# Designing a minibinder against the XisI protein

We begin with a minibinder of 93 residues, built from helices and strands, that has no reliably predicted position on its target, the XisI protein of Cuspidothrix issatschenkoi. Every structure and effect here comes from a computed prediction of the interface, and none is measured.

The target sequence: MDRIETYRNMIRNALKSYLDISYANANIRNRAAFDSESDQYLIISEGWAEKKHLHSCLIHIEIINGKVWIQCDNTEYGVANELMQSGIPKEDIVLGFHEPNVRQYTGFAVA

The starting binder: SEANEEKFYEAIKDEIDEILKKVGVDPDSVSEKLKKAMAKRMNVSQALSNVFPPPPGFKYISVIELDGYVVLALRDEKGKTYVKEIELVPLNQ

Here is the predicted structure of the unmutated complex.
Amino acid sequence: MDRIETYRNMIRNALKSYLDISYANANIRNRAAFDSESDQYLIISEGWAEKKHLHSCLIHIEIINGKVWIQCDNTEYGVANELMQSGIPKEDIVLGFHEPNVRQYTGFAVA
Amino acid sequence: SEANEEKFYEAIKDEIDEILKKVGVDPDSVSEKLKKAMAKRMNVSQALSNVFPPPPGFKYISVIELDGYVVLALRDEKGKTYVKEIELVPLNQ
Repeated sequence: MDRIETYRNMIRNALKSYLDISYANANIRNRAAFDSESDQYLIISEGWAEKKHLHSCLIHIEIINGKVWIQCDNTEYGVANELMQSGIPKEDIVLGFHEPNVRQYTGFAVA
Repeated sequence: SEANEEKFYEAIKDEIDEILKKVGVDPDSVSEKLKKAMAKRMNVSQALSNVFPPPPGFKYISVIELDGYVVLALRDEKGKTYVKEIELVPLNQ
């Protein structure tokens, strides 16, 4: 299995854990939108907390030029931590939610 | 390195201040030591746990900022998950 296909599997597996979350006090669910042809991997949180409609991106990951870009990460644990634990090297992860000038100081890949 | 950490903090300090403002905290009332601790976190959600730690027996799962409020997902020791909303208060009121 080539490196990129391995990363696709690791991304899907890391994100699937968020799909099992159910909320005791709200009608909210997490939904996956995974497309390997464009390498777009999203988790959307949607539903209702009382009268408030929740509809937001929890996680957005892309594969760009052989590297894993985290474009959105609203998790406390940190999606980069999930990906590294799955075996993706830090050098292949980009914190895309940071401005480019900031990325050089994170220890992750710049691009 | 220590030089890289200082450069990172200077690059992200405005983002830290905006996060604090969004949750109703005056950035000038927060020590530089605490802001530097926030900057060492991997994302905004982790940074907020330095300012507003979860209650004993709970862990944060996610922090989502929406129009005018923050939605916190918390997990207890038994694995049950809860939502808490915190309304964001404009600091220039």

Substitutions are always in the binder, and we compare each mutant with its parent, the best design so far.

1. We first combine Tyr69→Phe in the second strand with Val83→Pro in the third, neither position having defined contacts. What this mutant does to predicted binding is reduce it, so we keep the parent. Its placement is also uncertain. Proline may disturb the strand, though we cannot separate the two substitutions.

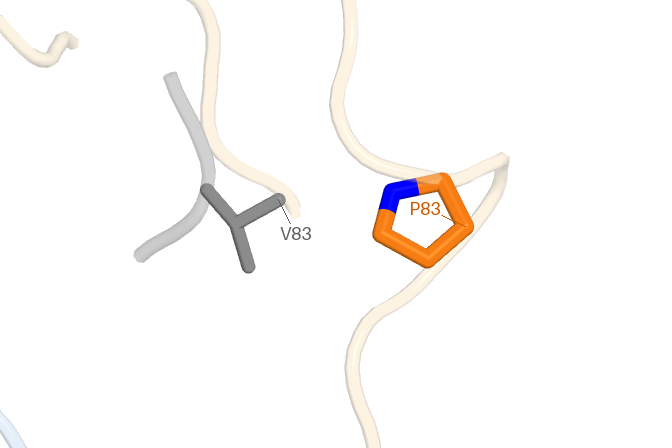
Val83→Pro, with the old binder laid onto the new pose and no target residue near enough to draw; close-ups show old side chains gray, new ones orange and target residues blue. In every panel, a dashed line is a polar contact in that particular model; the text counts only contacts that most of the models share.

2. Next come Gln46→Gly in a loop and Tyr69→Ile, again with no known partners. According to the prediction, they make the binder no better or worse at holding the target. No clear interface emerges, and the parent stays.

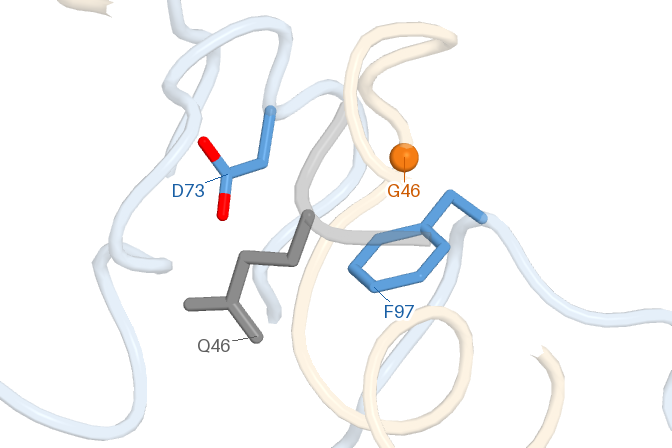
Gln46→Gly near target Asp73 and Phe97, with the old binder laid onto the new pose.

3. Now we pair Gln46→Asp with Ser62→Thr in the first strand, neither having an assigned contact. With these, the modelled association seems to deteriorate, and we drop both. They add a negative charge and a branched side chain, but we have no trustworthy contacts to explain the loss.

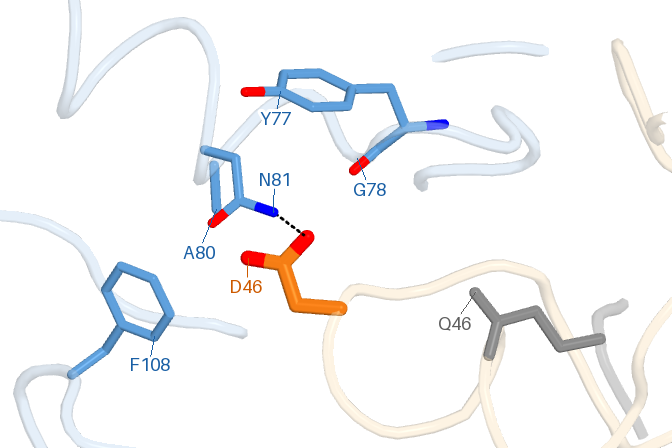
Gln46→Asp near target Tyr77, Asn81 and Phe108, with the old binder laid onto the new pose.

4. Glu85→Asp shortens an acidic third-strand residue whose partners are unknown. It does essentially nothing to predicted binding, and we leave it behind. The charge is preserved, and the binder's position remains unresolved.

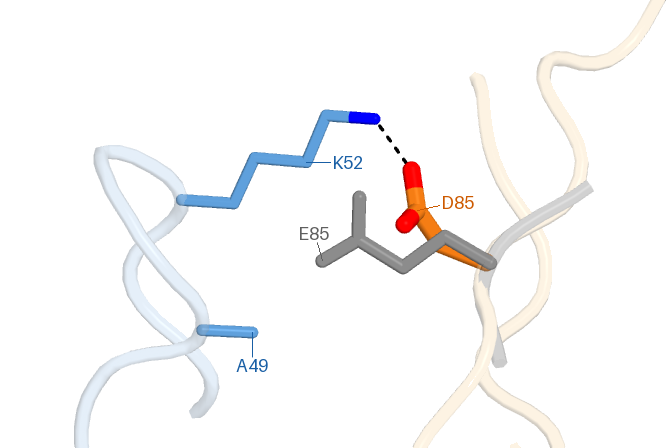
Glu85→Asp beside target Ala49 and Lys52.

5. In the same strand, Tyr82→Arg trades an aromatic ring, with no established contacts, for a positive charge. The prediction makes this binder worse at holding the target, so the parent stands. Without a dependable placement, the cause is open.

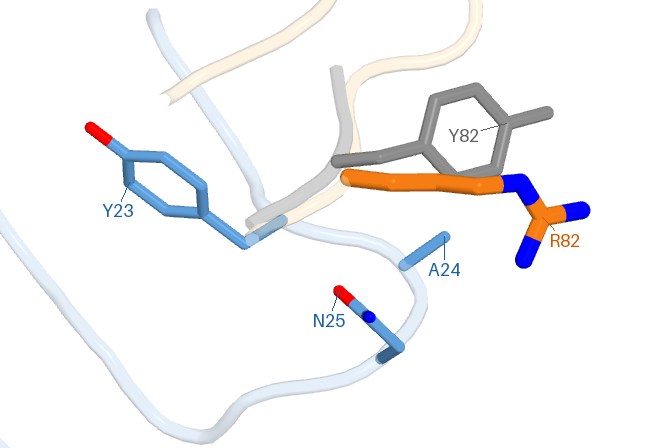
Tyr82→Arg beside target Tyr23, Ala24 and Asn25.

6. Tyr82→Arg returns with Lys7→Gln in the first helix, another position without defined partners. The computed association seems to weaken, and neither is kept. There is still no clear interface, but the shared arginine is the likely liability.

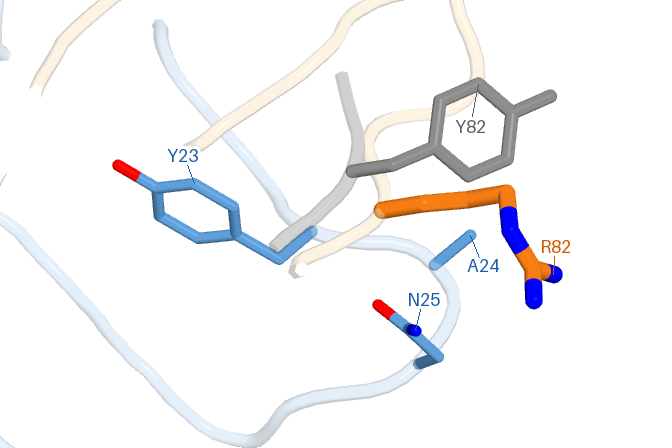
Tyr82→Arg in the double mutant, with target Tyr23, Ala24 and Asn25.

7. Here we make Ala3→Val in the opening loop and Tyr60→Arg in the first strand, with no earlier contacts to go on. What this mutant does to predicted binding is improve it, and it becomes the parent. The binder now has a credible position: Arg60 forms a salt bridge with target Glu76, while Val3 grazes target Tyr105, Thr106 and Gly107. Charge pairing may help at this stage, but either substitution could be responsible.

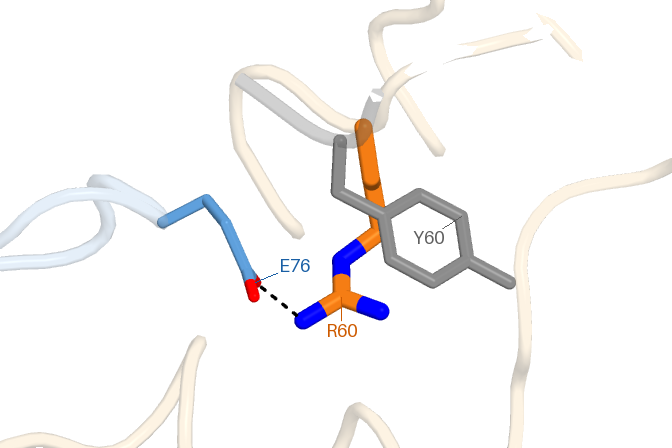
Tyr60→Arg beside target Glu76.

8. Leu66→Glu puts an acid in the first strand, where leucine rests against target Leu54. According to the prediction, it makes the binder better at holding the target, and we carry it forward. Glu66 lies against target Lys52, forms a salt bridge with it, and hydrogen bonds to the backbone of target His55. Binder Asp67 also pairs with that lysine, while binder Tyr69 and Glu85 gain contacts with target Lys51 and Glu50, respectively. An acid probably suits this lysine-bearing stretch because it offers interactions that leucine cannot.

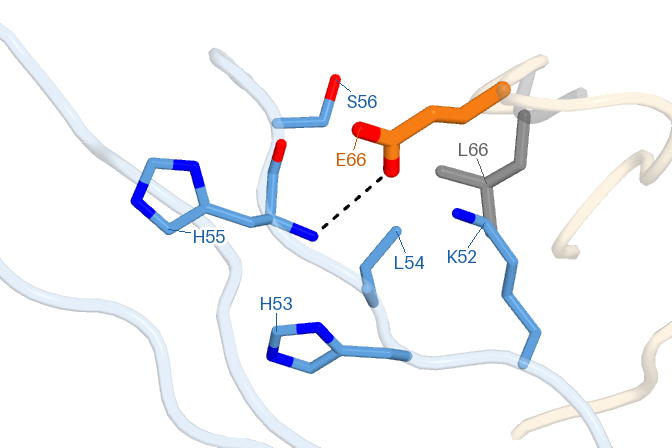
Leu66→Glu with target Lys52, Leu54 and His55.

9. Met42→Glu changes a second-helix residue that nestles against target Ala80, Asn81 and Phe108, and Glu66→Ala removes the acid paired with target Lys52. With both, the modelled association seems to deteriorate, so the parent stays. Glu42 hydrogen bonds to the backbone of target Asn81, Ala66 only brushes target Leu54, and binder Phe8 and Ile64 lose some packing. Losing the methionine's nonpolar contacts, the salt bridge, or both could account for this.

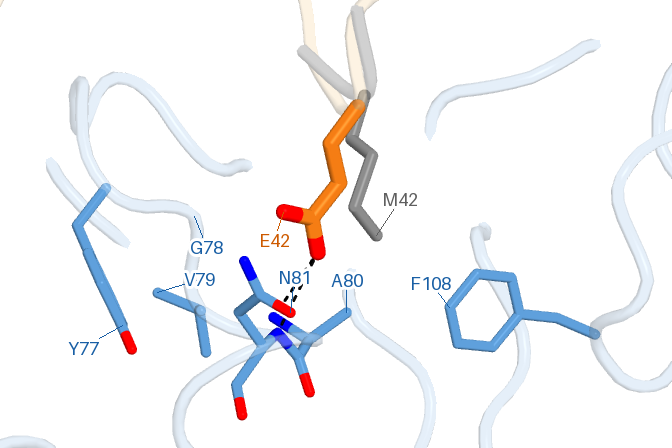
Met42→Glu with target Ala80, Asn81 and Phe108.

10. Tyr82→Val and Val83→Phe alter neighbours in the third strand. Tyr82 lies on target Ala24 and Asn25; Val83 touches target Tyr23, Ala26 and Ile28, and its backbone hydrogen bonds to Asn25. This mutant reduces predicted binding sharply and is discarded. The binder can no longer be placed reliably. Perhaps valine covers too little at one site, or phenylalanine crowds the other.

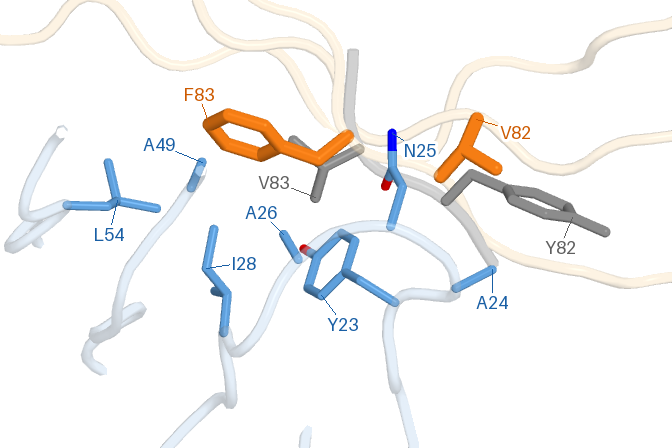
Tyr82→Val and Val83→Phe with target Tyr23, Ala24, Asn25, Ala26 and Ile28.

11. We combine Glu15→Leu in the first helix with Val63→His in the first strand. Glu15 hydrogen bonds to target His98, and Val63 pairs backbone to backbone with target Asn74. The prediction makes the binder far worse at holding the target, and we keep neither. The interface loses its definition. Leucine cannot make the glutamate's hydrogen bond, and histidine may distort the strand, but their shares are unknown.

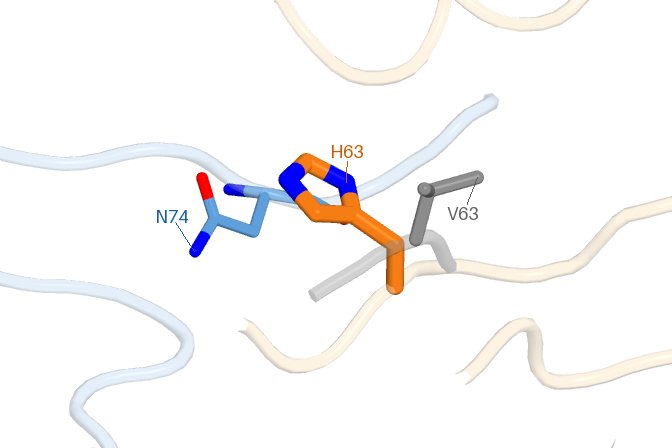
Val63→His beside target Asn74.

12. Tyr69→Arg replaces a second-strand ring that leans on target Lys51 and Lys52. With it, the computed association seems to worsen, and tyrosine stays. Arg69 hydrogen bonds to the backbone of target His53, and binder Glu85 gains a salt bridge to target Lys52, but binder Phe8, Ile64 and Glu66 lose packing contacts. A positive side chain plausibly suits these lysines less than a ring does.

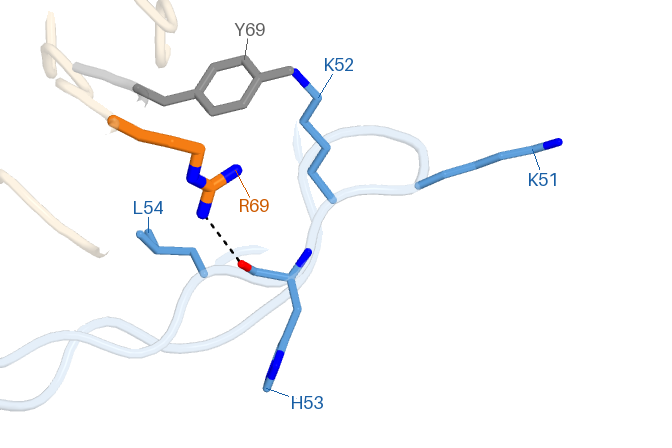
Tyr69→Arg with target Lys51, Lys52, His53 and Leu54.

13. Ile12→Ser puts a small polar residue in the first helix, where isoleucine meets target His98 and Val102. What it does to predicted binding is reduce it greatly, so we retain isoleucine. The mutant has no dependable position on the target. This lone substitution suggests that hydrophobic bulk matters here, for the interface, the binder's own fold, or both.

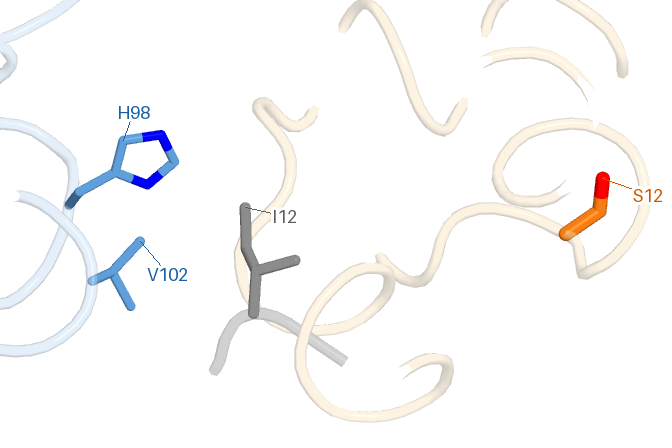
Ile12→Ser near target His98 and Val102, with the mutant laid onto the parent's pose.

14. Next are Val63→Ala and, in the third strand, Thr81→Asp. Their backbones hydrogen bond to those of target Asn74 and Ala24, respectively, and Thr81 also touches target Ile21 and Tyr23. According to the prediction, the pair makes the binder better at holding the target, giving us a new parent. All those contacts persist, and binder Glu85 now rests against target Lys52. So little changes that the contacts do not really explain the gain.

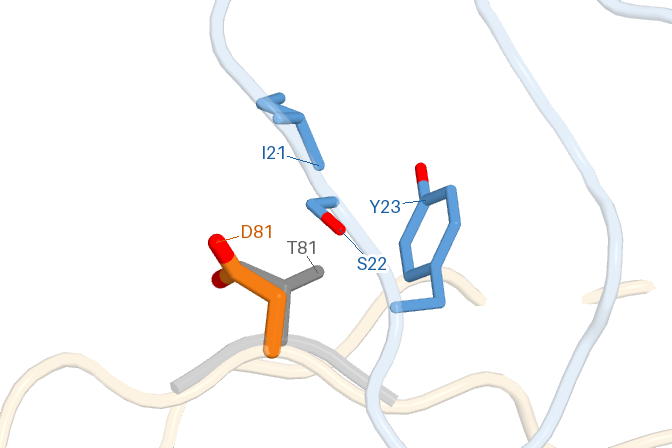
Thr81→Asp with target Ile21, Ser22 and Tyr23.

15. Now we make Asn43→Leu in the second helix and Glu85→Ile. Asn43 touches target Asp73 and Phe97, hydrogen bonding to Asp73 and the backbone of target Thr75. Glu85 lies along target Ala49 through Lys52, bonding to the backbone there but sitting near the like charge of target Glu50. With these substitutions, the modelled association seems to improve greatly, and both go forward. Leu43 settles against target Thr106 and Phe108, its backbone bonding to target His98, while Ile85 touches target Ala49. The binder shifts too: Val3 and Asn4 engage target Thr106 and Tyr105, as the first helix gives up some contacts with target His98 and Val102. New hydrophobic packing and relief of charge repulsion are both plausible causes, and we cannot tell them apart.

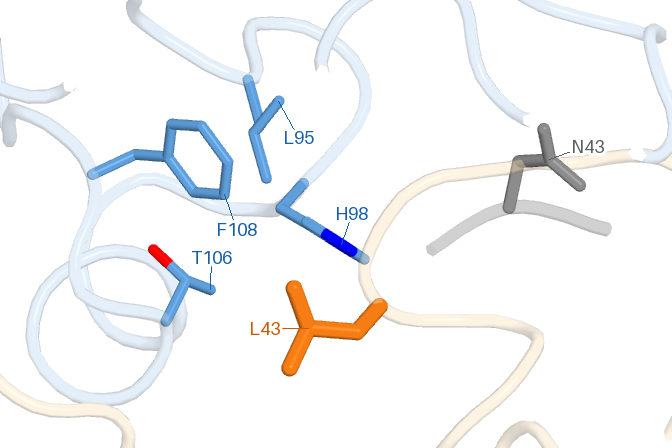
Asn43→Leu near target Leu95, His98, Thr106 and Phe108, with the old binder laid onto the new pose.

16. Arg60→Tyr restores the starting residue where arginine forms a salt bridge with target Glu76. What this does to predicted binding is essentially nothing, and the parent keeps arginine. Tyr60 still lies against that glutamate, while binder Val83 and Ile85 gain packing. The salt bridge therefore appears dispensable in this parent.

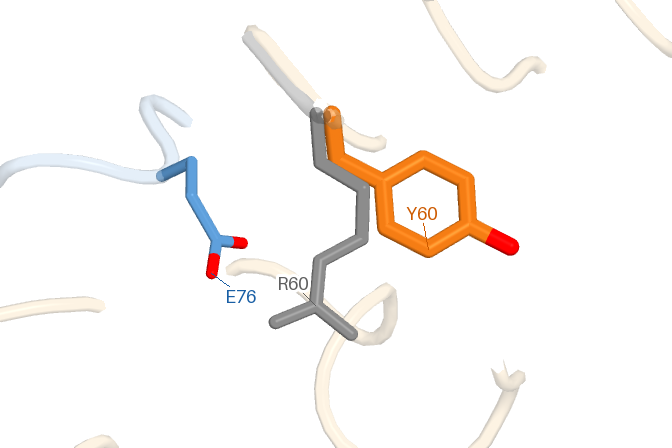
Arg60→Tyr beside target Glu76.

17. Ser62→Ala removes a hydroxyl from a first-strand residue that only skims target Leu58, Asn74, Thr75 and Glu76. The prediction leaves the binder no better or worse at holding the target, so serine stays. Alanine makes the same faint contacts, suggesting that the hydroxyl contributes little.

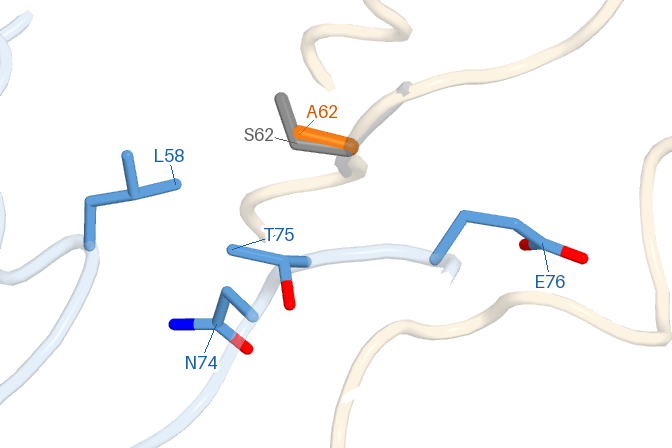
Ser62→Ala with target Leu58, Asn74, Thr75 and Glu76.

18. Val44→Tyr enlarges a second-helix residue that sits against target Asn81 and Phe108. With it, the computed association seems to hold, and the parent is unchanged. Tyrosine keeps both partners, and the backbone of binder Ser1 gains a hydrogen bond to target Lys90, but binder Leu43 loses its packing against target Thr106 and Phe108. These changes may cancel out.

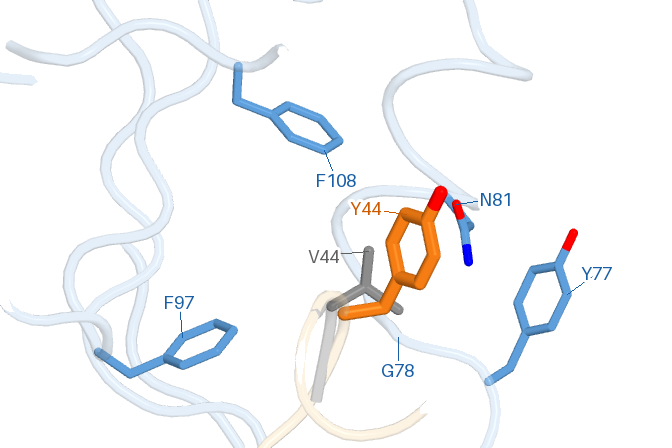
Val44→Tyr with target Tyr77, Asn81, Phe97 and Phe108.

The best design overall is mutant 15, predicted to bind far better than the start and with a confidently modelled interface. It carries Ala3→Val, Asn43→Leu, Tyr60→Arg, Val63→Ala, Leu66→Glu, Thr81→Asp and Glu85→Ile.

Its sequence: SEVNEEKFYEAIKDEIDEILKKVGVDPDSVSEKLKKAMAKRMLVSQALSNVFPPPPGFKRISAIEEDGYVVLALRDEKGKDYVKIIELVPLNQ

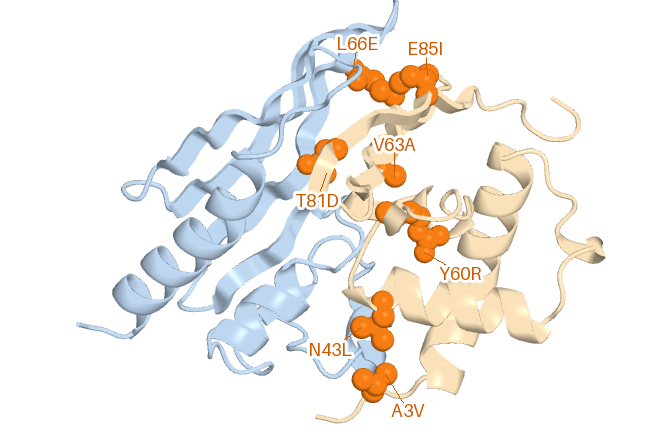
The whole final complex, with the target pale blue, the binder pale orange and side chains that differ from the start as orange spheres.

So what does this target want? Around its His98, Val102, Tyr105, Thr106 and Phe108, the predictions favor hydrophobic binder side chains, here Phe8, Ile12, Leu43 and Val44, with the most direct evidence for Ile12. Near target Lys52, they favor an acid at binder position 66, accompanied by Asp67, and tyrosine over arginine at 69. Nonpolar Ile85 is favored together with Leu43, though neither is tested alone.

Binder positions 46, 61 and 63 pair with the target's backbone at Asp73, Glu76 and Asn74, while binder residues 81 to 83 follow the target loop around Tyr23. Here the predictions favor the combination of a small alanine at 63 and aspartate at 81, with aromatic Tyr82 and compact Val83 retained. They tolerate tyrosine at binder positions 44 and 60, and alanine at 62.

They argue against serine at binder position 12 and arginine at 69 or 82. With less certainty about which substitution is at fault, they also discourage proline or phenylalanine at 83, histidine at 63 with leucine at 15, aspartate at 46 with threonine at 62, and charging position 42 while removing the acid at 66.